# Fitting a nanobody to the loops of a blue copper protein

The starting design was a 122-residue nanobody, set against a blue (type 1) copper domain-containing protein from Halobacteria. Every structure and binding outcome here is a computer prediction, not a measurement.

Target sequence: MSNTLADLRTTRRAYLKAAGAVTLGLSVLAGCSARGAPDSPSGPLLASEPAYGDWFSGVDAYEGTFDMREQSSVTVTVGAKDRMGYFSFDPAAVAVSPGTTITWEWSGEGGGHDVVELDGRFSSGALADHAGHTFSHVFDDPGIYPYYCTPHRAMGMRGAVYVLA

Starting nanobody: QVQLVESGGGVVQAGGSLRLSCAASGSTSNIAVMAWYRQAPGNVRRLVAAIMVSTGGTNYEDSVRGRFTISRDNAENTVSLQMNSLKPEDTAIYYCNVEIISPNGYWYKESWGQGTQVTVSS

Predicted structure:
Amino acid sequence: MSNTLADLRTTRRAYLKAAGAVTLGLSVLAGCSARGAPDSPSGPLLASEPAYGDWFSGVDAYEGTFDMREQSSVTVTVGAKDRMGYFSFDPAAVAVSPGTTITWEWSGEGGGHDVVELDGRFSSGALADHAGHTFSHVFDDPGIYPYYCTPHRAMGMRGAVYVLA
Amino acid sequence: QVQLVESGGGVVQAGGSLRLSCAASGSTSNIAVMAWYRQAPGNVRRLVAAIMVSTGGTNYEDSVRGRFTISRDNAENTVSLQMNSLKPEDTAIYYCNVEIISPNGYWYKESWGQGTQVTVSS
């Protein structure tokens, strides 16, 4: 509940006159417009990160592990916008309960992408590059499942699924 | 096939600098990403830095960010790694790597160099 306040500043059409009021001393602005739309994150982070080691070193999209254990299904965007184009997974890291289906959905941006788990536990197959392409996997066993996009792994296109009870 | 030859390794004292260079030859037109990896004794090979050919965008593993700079020369067949403020934990064999993506996007492959040793003494 309390976390919903930030939502109000922006996506409404609440047309905040950023204009000049605080003029000469003004700028808002602070952050504030508000506008400052909240963007990608979808819910709270885990209070304590699992032991990913150096997996997320150089991964700007990693902001912590989103706690999605109360959801029976979770969607991850393949080819999400980042500072270099569309070479990220969003969210980069999610925590889910056993039995959760995760669906990776391609944005159609950034060229060919795939989803390959580090130890071969799942793979989306051939590179795909069109919007609306999907790959799904059901996670039954607890553990950490690091995964990457094969051609863009070095550019930081990596993610993880953390499955815990 | 792409062949990669690294150079510029050596022994340097902590705080010093080295510049690695990797020359790519052969069928280089479809190289999409050029990168440096390193492998310390007893460890797996790990990313150090990468550069995307199409955009010039760069990526660095966290422990080298701000100290190392990856760049591509105007010849476009050479990638360099400028390593400043070197620490003993930077001691490793450094490998050049390229990722090649087919023009139609259906396949990829990679090539590796033979490696060049960097030793940072205290």

Residues are numbered sequentially along each chain, without an antibody numbering scheme. The nanobody sat mostly on loops. Its V33 (CDR1) and M52 (CDR2) lay against target M155, with M52 also reaching F87, while its L47 and A50 rested on target A154. Nanobody N59 touched target M155 and hydrogen-bonded to the backbone of G58 and A154.

On one flank, CDR3 residues I101 and Y108 met target P151 and T150, respectively. On the other, framework R46 formed a salt bridge with target D54, and framework E61 and D62 hydrogen-bonded to target S57.

All mutations were in the nanobody. Each variant was built on the best design so far, called the parent, and compared with it.

## CDR2 and the surface around target A154 and M155

M52I+G57K+G105E was predicted to weaken binding sharply. I52 kept methionine's contacts with target F87 and M155 and added M84. K57 also lay against M84, which glycine had only grazed, and hydrogen-bonded to the backbone of target R83. In CDR3, E105 lost glycine's faint touch on target L127. The added contacts do not explain the drop, though the new charges may have been costly to accommodate.

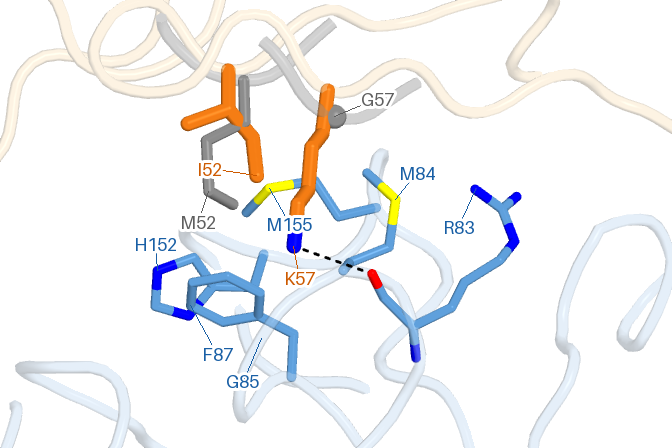
M52I and G57K near target R83, M84, F87 and M155, with old side chains in gray, new ones in orange and target residues in blue. Each close-up shows one of several predicted models, with close polar atoms joined by dashes; the text counts only contacts that most of the models share.

A50F+G57P+Y108F also brought a large predicted loss of binding, and the variant could not be placed reliably on the target. It put a bulky ring where alanine had met target A154, stiffened the CDR2 backbone near target M84 and removed a hydroxyl near target T150. Any of these could have contributed.

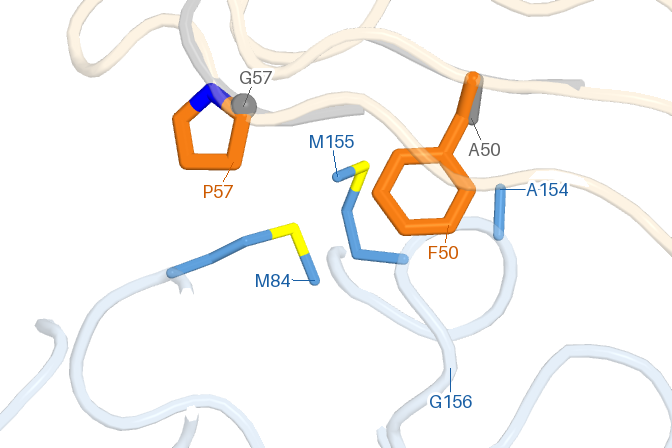
A50F and G57P overlaid on the parent's pose, near target M84, A154, M155 and G156.

T58S left predicted binding about the same. This CDR2 residue hydrogen-bonded to target R83 through its own backbone, so removing threonine's methyl group preserved the bond. Elsewhere, nanobody R46 made less contact with target D54, at no evident cost. The starting design remained the parent.

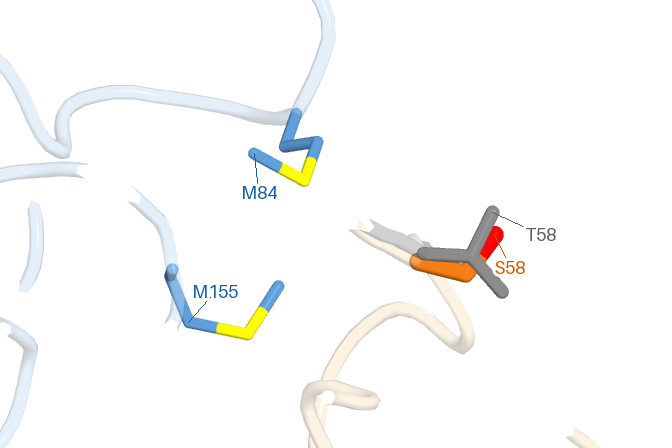
T58S beside target M84 and M155.

A50F alone was predicted to weaken binding greatly, again leaving the binding pose uncertain. This mutation was therefore enough to account for the earlier triple's result. Alanine's methyl group had sat directly against target A154, and there was probably no room for a phenyl ring.

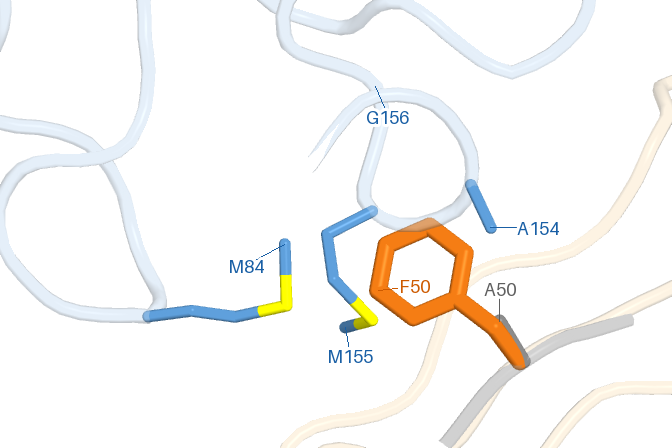
A50F overlaid on the parent's pose, near target A154, M155 and G156.

With A50D+N59S+Y108T, predicted binding fell steeply and no dependable complex emerged. Aspartate brought a charge to the nonpolar contact with target A154. Serine may have been too short for asparagine's hydrogen bonds to the target backbone, and threonine lacked the ring that had covered target T150. Their separate effects remained unknown.

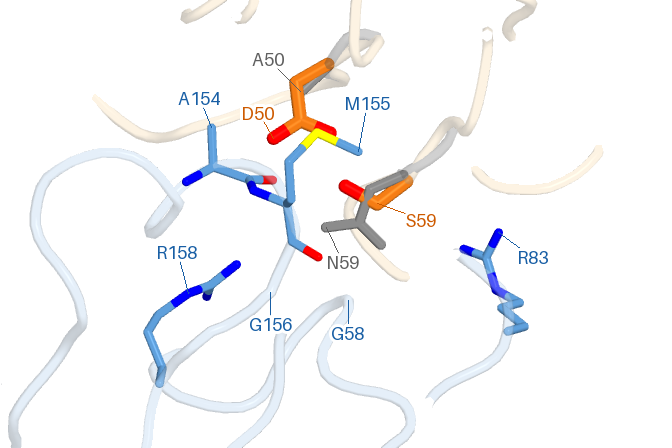
N59S and A50D overlaid on the parent's pose, near target G58, A154, M155 and R158.

## CDR1, CDR3 and target P151

I101F+Y108F made essentially no difference to predicted binding and was not kept. F101 rested on target P151 as isoleucine had, while F108 retained target T150 and also reached P151. Aromatic rings often sit well against proline, and this edge seemed to tolerate different nonpolar shapes without needing the tyrosine hydroxyl.

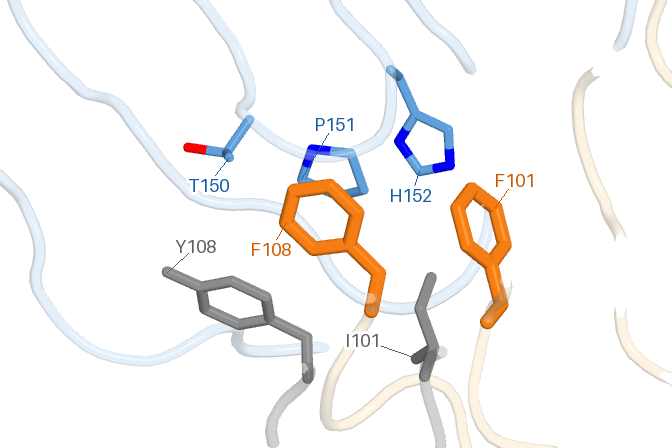
I101F and Y108F beside target T150, P151 and H152.

V33T+Y108E was predicted to weaken binding. T33 traded valine's contact with target M155 for a hydrogen bond to the backbone of target P151. E108 let go of target T150, which nanobody W107 now touched, and nanobody D62 loosened its contact with target S57. One new hydrogen bond apparently did not repay two nonpolar side chains turning polar.

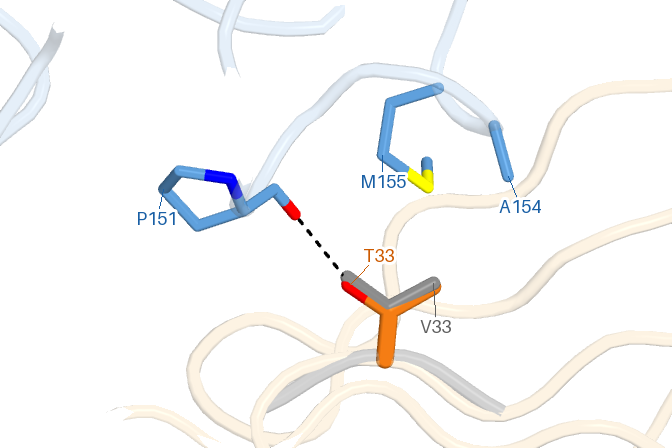
V33T near target P151, A154 and M155, with the parent overlaid on the variant's pose.

## Around target M84 and M155

T55N+N59R+Y108F weakened predicted binding considerably. N55 hydrogen-bonded to the backbone of target M84, which threonine had only brushed, and F108 again met target T150 and P151. R59 formed salt bridges with target D60 and D82, touched M84 and M155, and bonded to the M155 backbone. However, it gave up asparagine's bonds to target G58 and A154 and brought its positive charge near target R83. That trade was a plausible cause, although it was not tested alone.

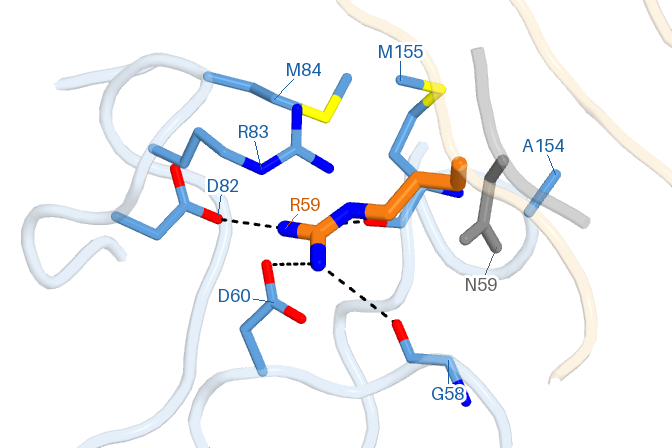
N59R among target G58, D60, D82, R83, A154 and M155.

For A35I+M52T, the prediction was much weaker binding, with no well-defined pose. A35 had only just reached target A154, and isoleucine may have crowded that spot. Threonine, short and polar, probably could not cover target F87 and M155 as methionine had.

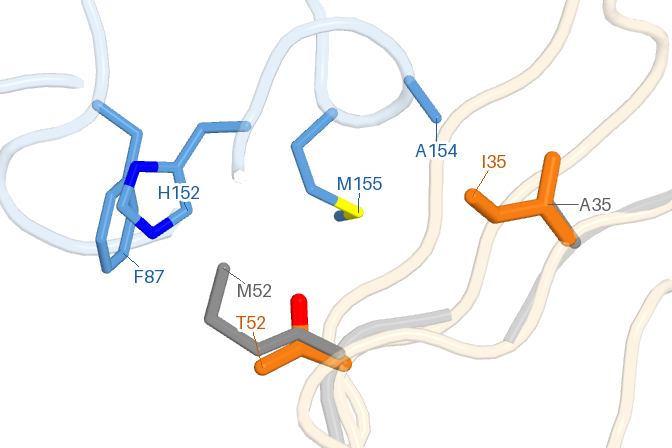
M52T and A35I overlaid on the parent's pose, near target F87, H152, A154 and M155.

M52F+T58R was likewise predicted to weaken binding severely, and its placement was unreliable. A rigid ring may have fitted target F87 and M155 less well than flexible methionine. Arginine also added a positive charge at a position whose backbone had bonded to target R83, itself positive.

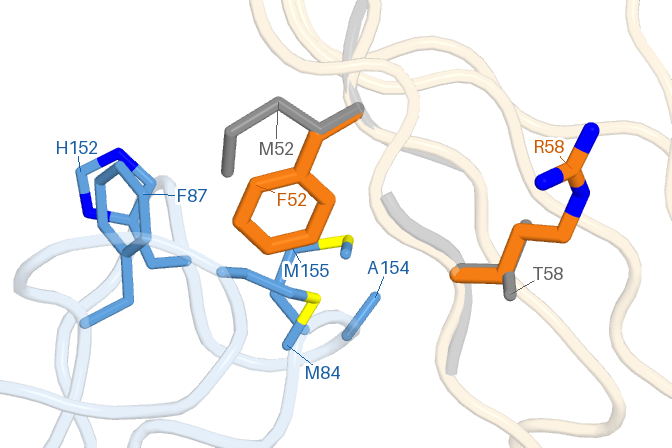
M52F and T58R overlaid on the parent's pose, near target M84, F87, H152 and M155.

V33I+G57A was predicted to strengthen binding and became the new parent. I33 held valine's contact with target M155 using a slightly larger side chain. A57 settled against target M84, which glycine had merely skimmed, and nanobody Y108 gained contact with target P151. Each mutation added a single carbon beside a methionine, so snugger nonpolar packing was a likely reason, though either could have supplied the gain.

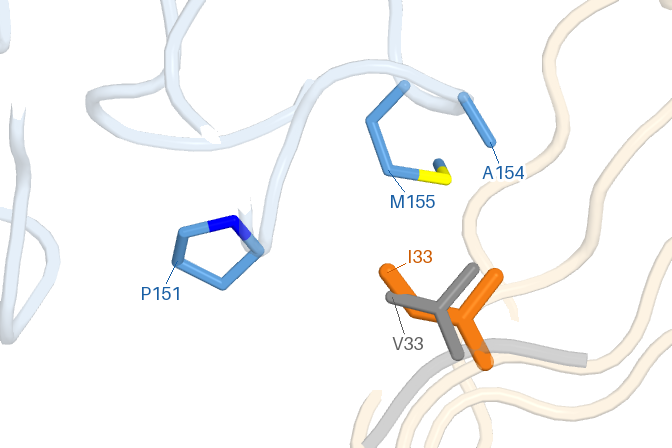
V33I beside target P151, A154 and M155.

N59M+Y108F caused a large drop in predicted binding and left the pose unresolved. Methionine's side chain could not replace asparagine's hydrogen bonds to the backbone of target G58 and A154. Since Y108F had been tolerated alongside I101F, suspicion fell mainly on N59M.

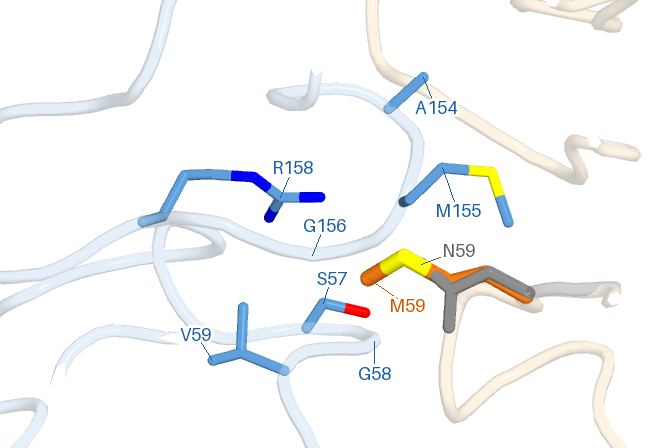
N59M overlaid on the parent's pose, near target S57, G58, A154 and M155.

## The CDR3 tip and the rim of the site

I100Q+G105I+Y106F strengthened predicted binding, and all three mutations were carried forward. Positions 100 and 106 made no lasting contact with the target before or after. I105, however, lay against target L127 and A128, where glycine had hardly reached L127. This added nonpolar contact was the most visible explanation, but the other mutations may have helped shape the loop.

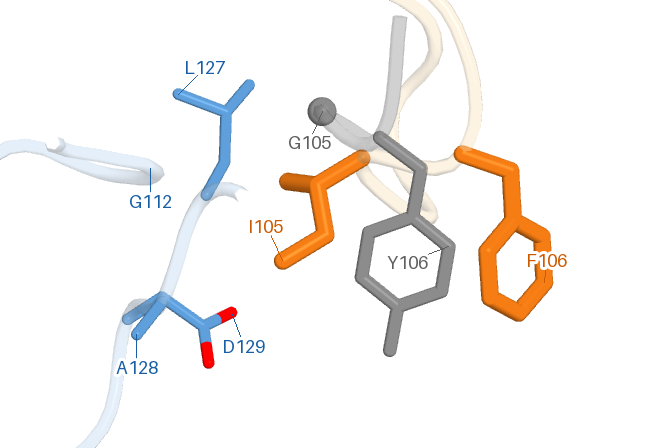
G105I and Y106F near target G112, L127, A128 and D129.

A32S was also predicted to strengthen binding and joined the parent. Neither alanine nor serine at this CDR1 position consistently touched the target, and neighboring I33 lost a contact with target H152. The contacts do not explain the gain.

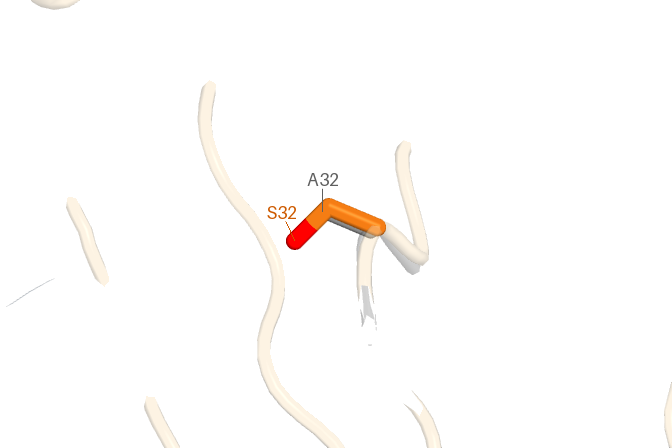
A32S, with no target residue close enough to be drawn.

Predicted binding held steady with T58A, which was not retained. The nanobody's backbone hydrogen bond to target R83 survived, and its N59 picked up contact with target M84. As with serine, the result suggested that threonine's side chain mattered little here.

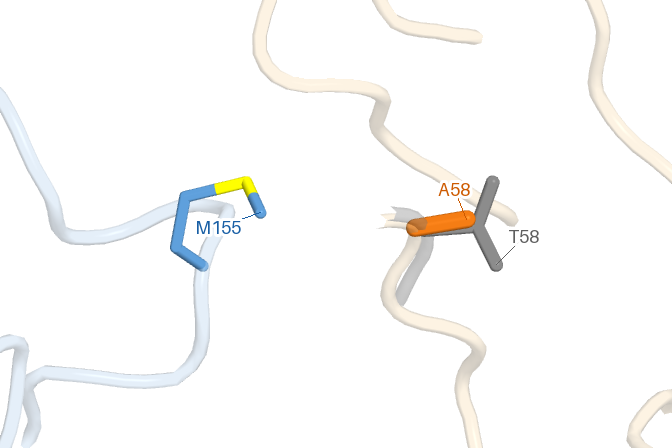
T58A near target M155.

I105K was predicted to weaken binding. In the parent, isoleucine had nestled against target G112, L127, A128 and D129. Lysine held none of these contacts and formed no stable salt bridge with D129. This single mutation supported the idea that the patch favored a nonpolar partner.

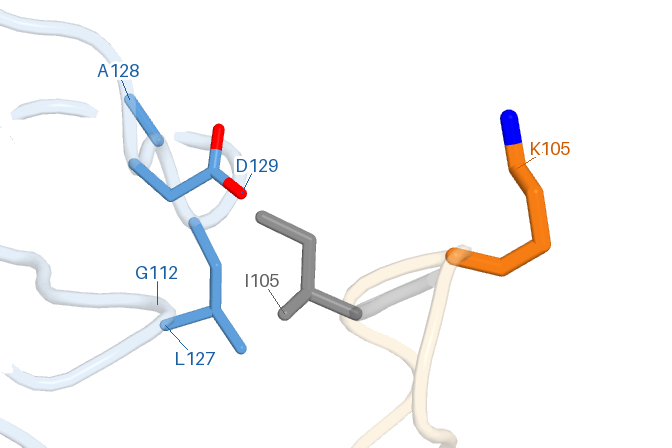
I105K beside target G112, L127, A128 and D129.

## Back at target A154

A50G left predicted binding effectively unchanged, so alanine stayed. Glycine only brushed target A154 and M155. Nearby contacts shifted: nanobody I33 reached target H152, N59 reached target M84, and E99 replaced I101 against target P151. Position 50 evidently tolerated losing a methyl group far better than gaining a ring.

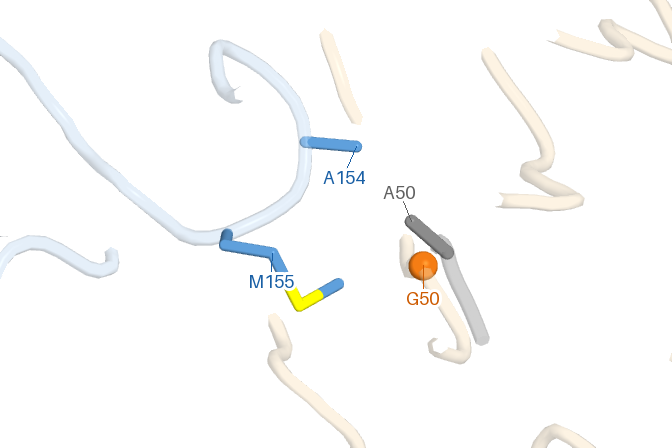
A50G beside target A154 and M155.

## The resulting interface

The best design carried A32S+V33I+G57A+I100Q+G105I+Y106F. It was predicted to bind far more strongly than the starting nanobody, with a confidently modelled interface.

Final nanobody: QVQLVESGGGVVQAGGSLRLSCAASGSTSNISIMAWYRQAPGNVRRLVAAIMVSTGATNYEDSVRGRFTISRDNAENTVSLQMNSLKPEDTAIYYCNVEQISPNIFWYKESWGQGTQVTVSS

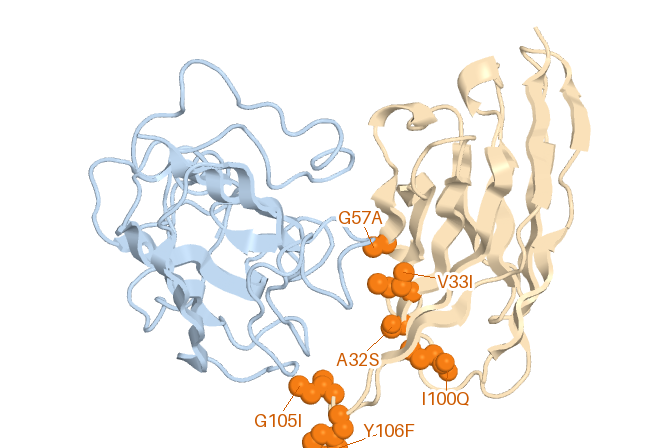
The whole final complex, with the target in pale blue, the nanobody in pale orange and side chains that differ from the start as orange spheres.

## What this target wants from a binder

The predictions favored a close, largely nonpolar fit around target A154 and M155. On the nanobody, that meant isoleucine at 33, methionine at 52 and a very small residue at 50, with L47 alongside and alanine at 57 against target M84. N59 anchored this patch to the target backbone. Every variant replacing M52 or N59 was predicted to bind much more weakly, though each also carried other mutations.

In CDR3, the predictions favored isoleucine at 105 against target L127 and A128, and nonpolar or aromatic side chains at 101 and 108 over target P151 and T150. Framework R46, E61 and D62 supplied polar contacts to target D54 and S57 but were never varied. Position 58 worked through its backbone and accepted threonine, serine or alanine, while serine at 32 helped for reasons that remained unclear.

The clearest things to avoid were bulk at 50 and lysine at 105. More broadly, variants that put charges on the nonpolar patches or gave up N59's hydrogen bonds had weaker predicted binding, even when they gained new contacts.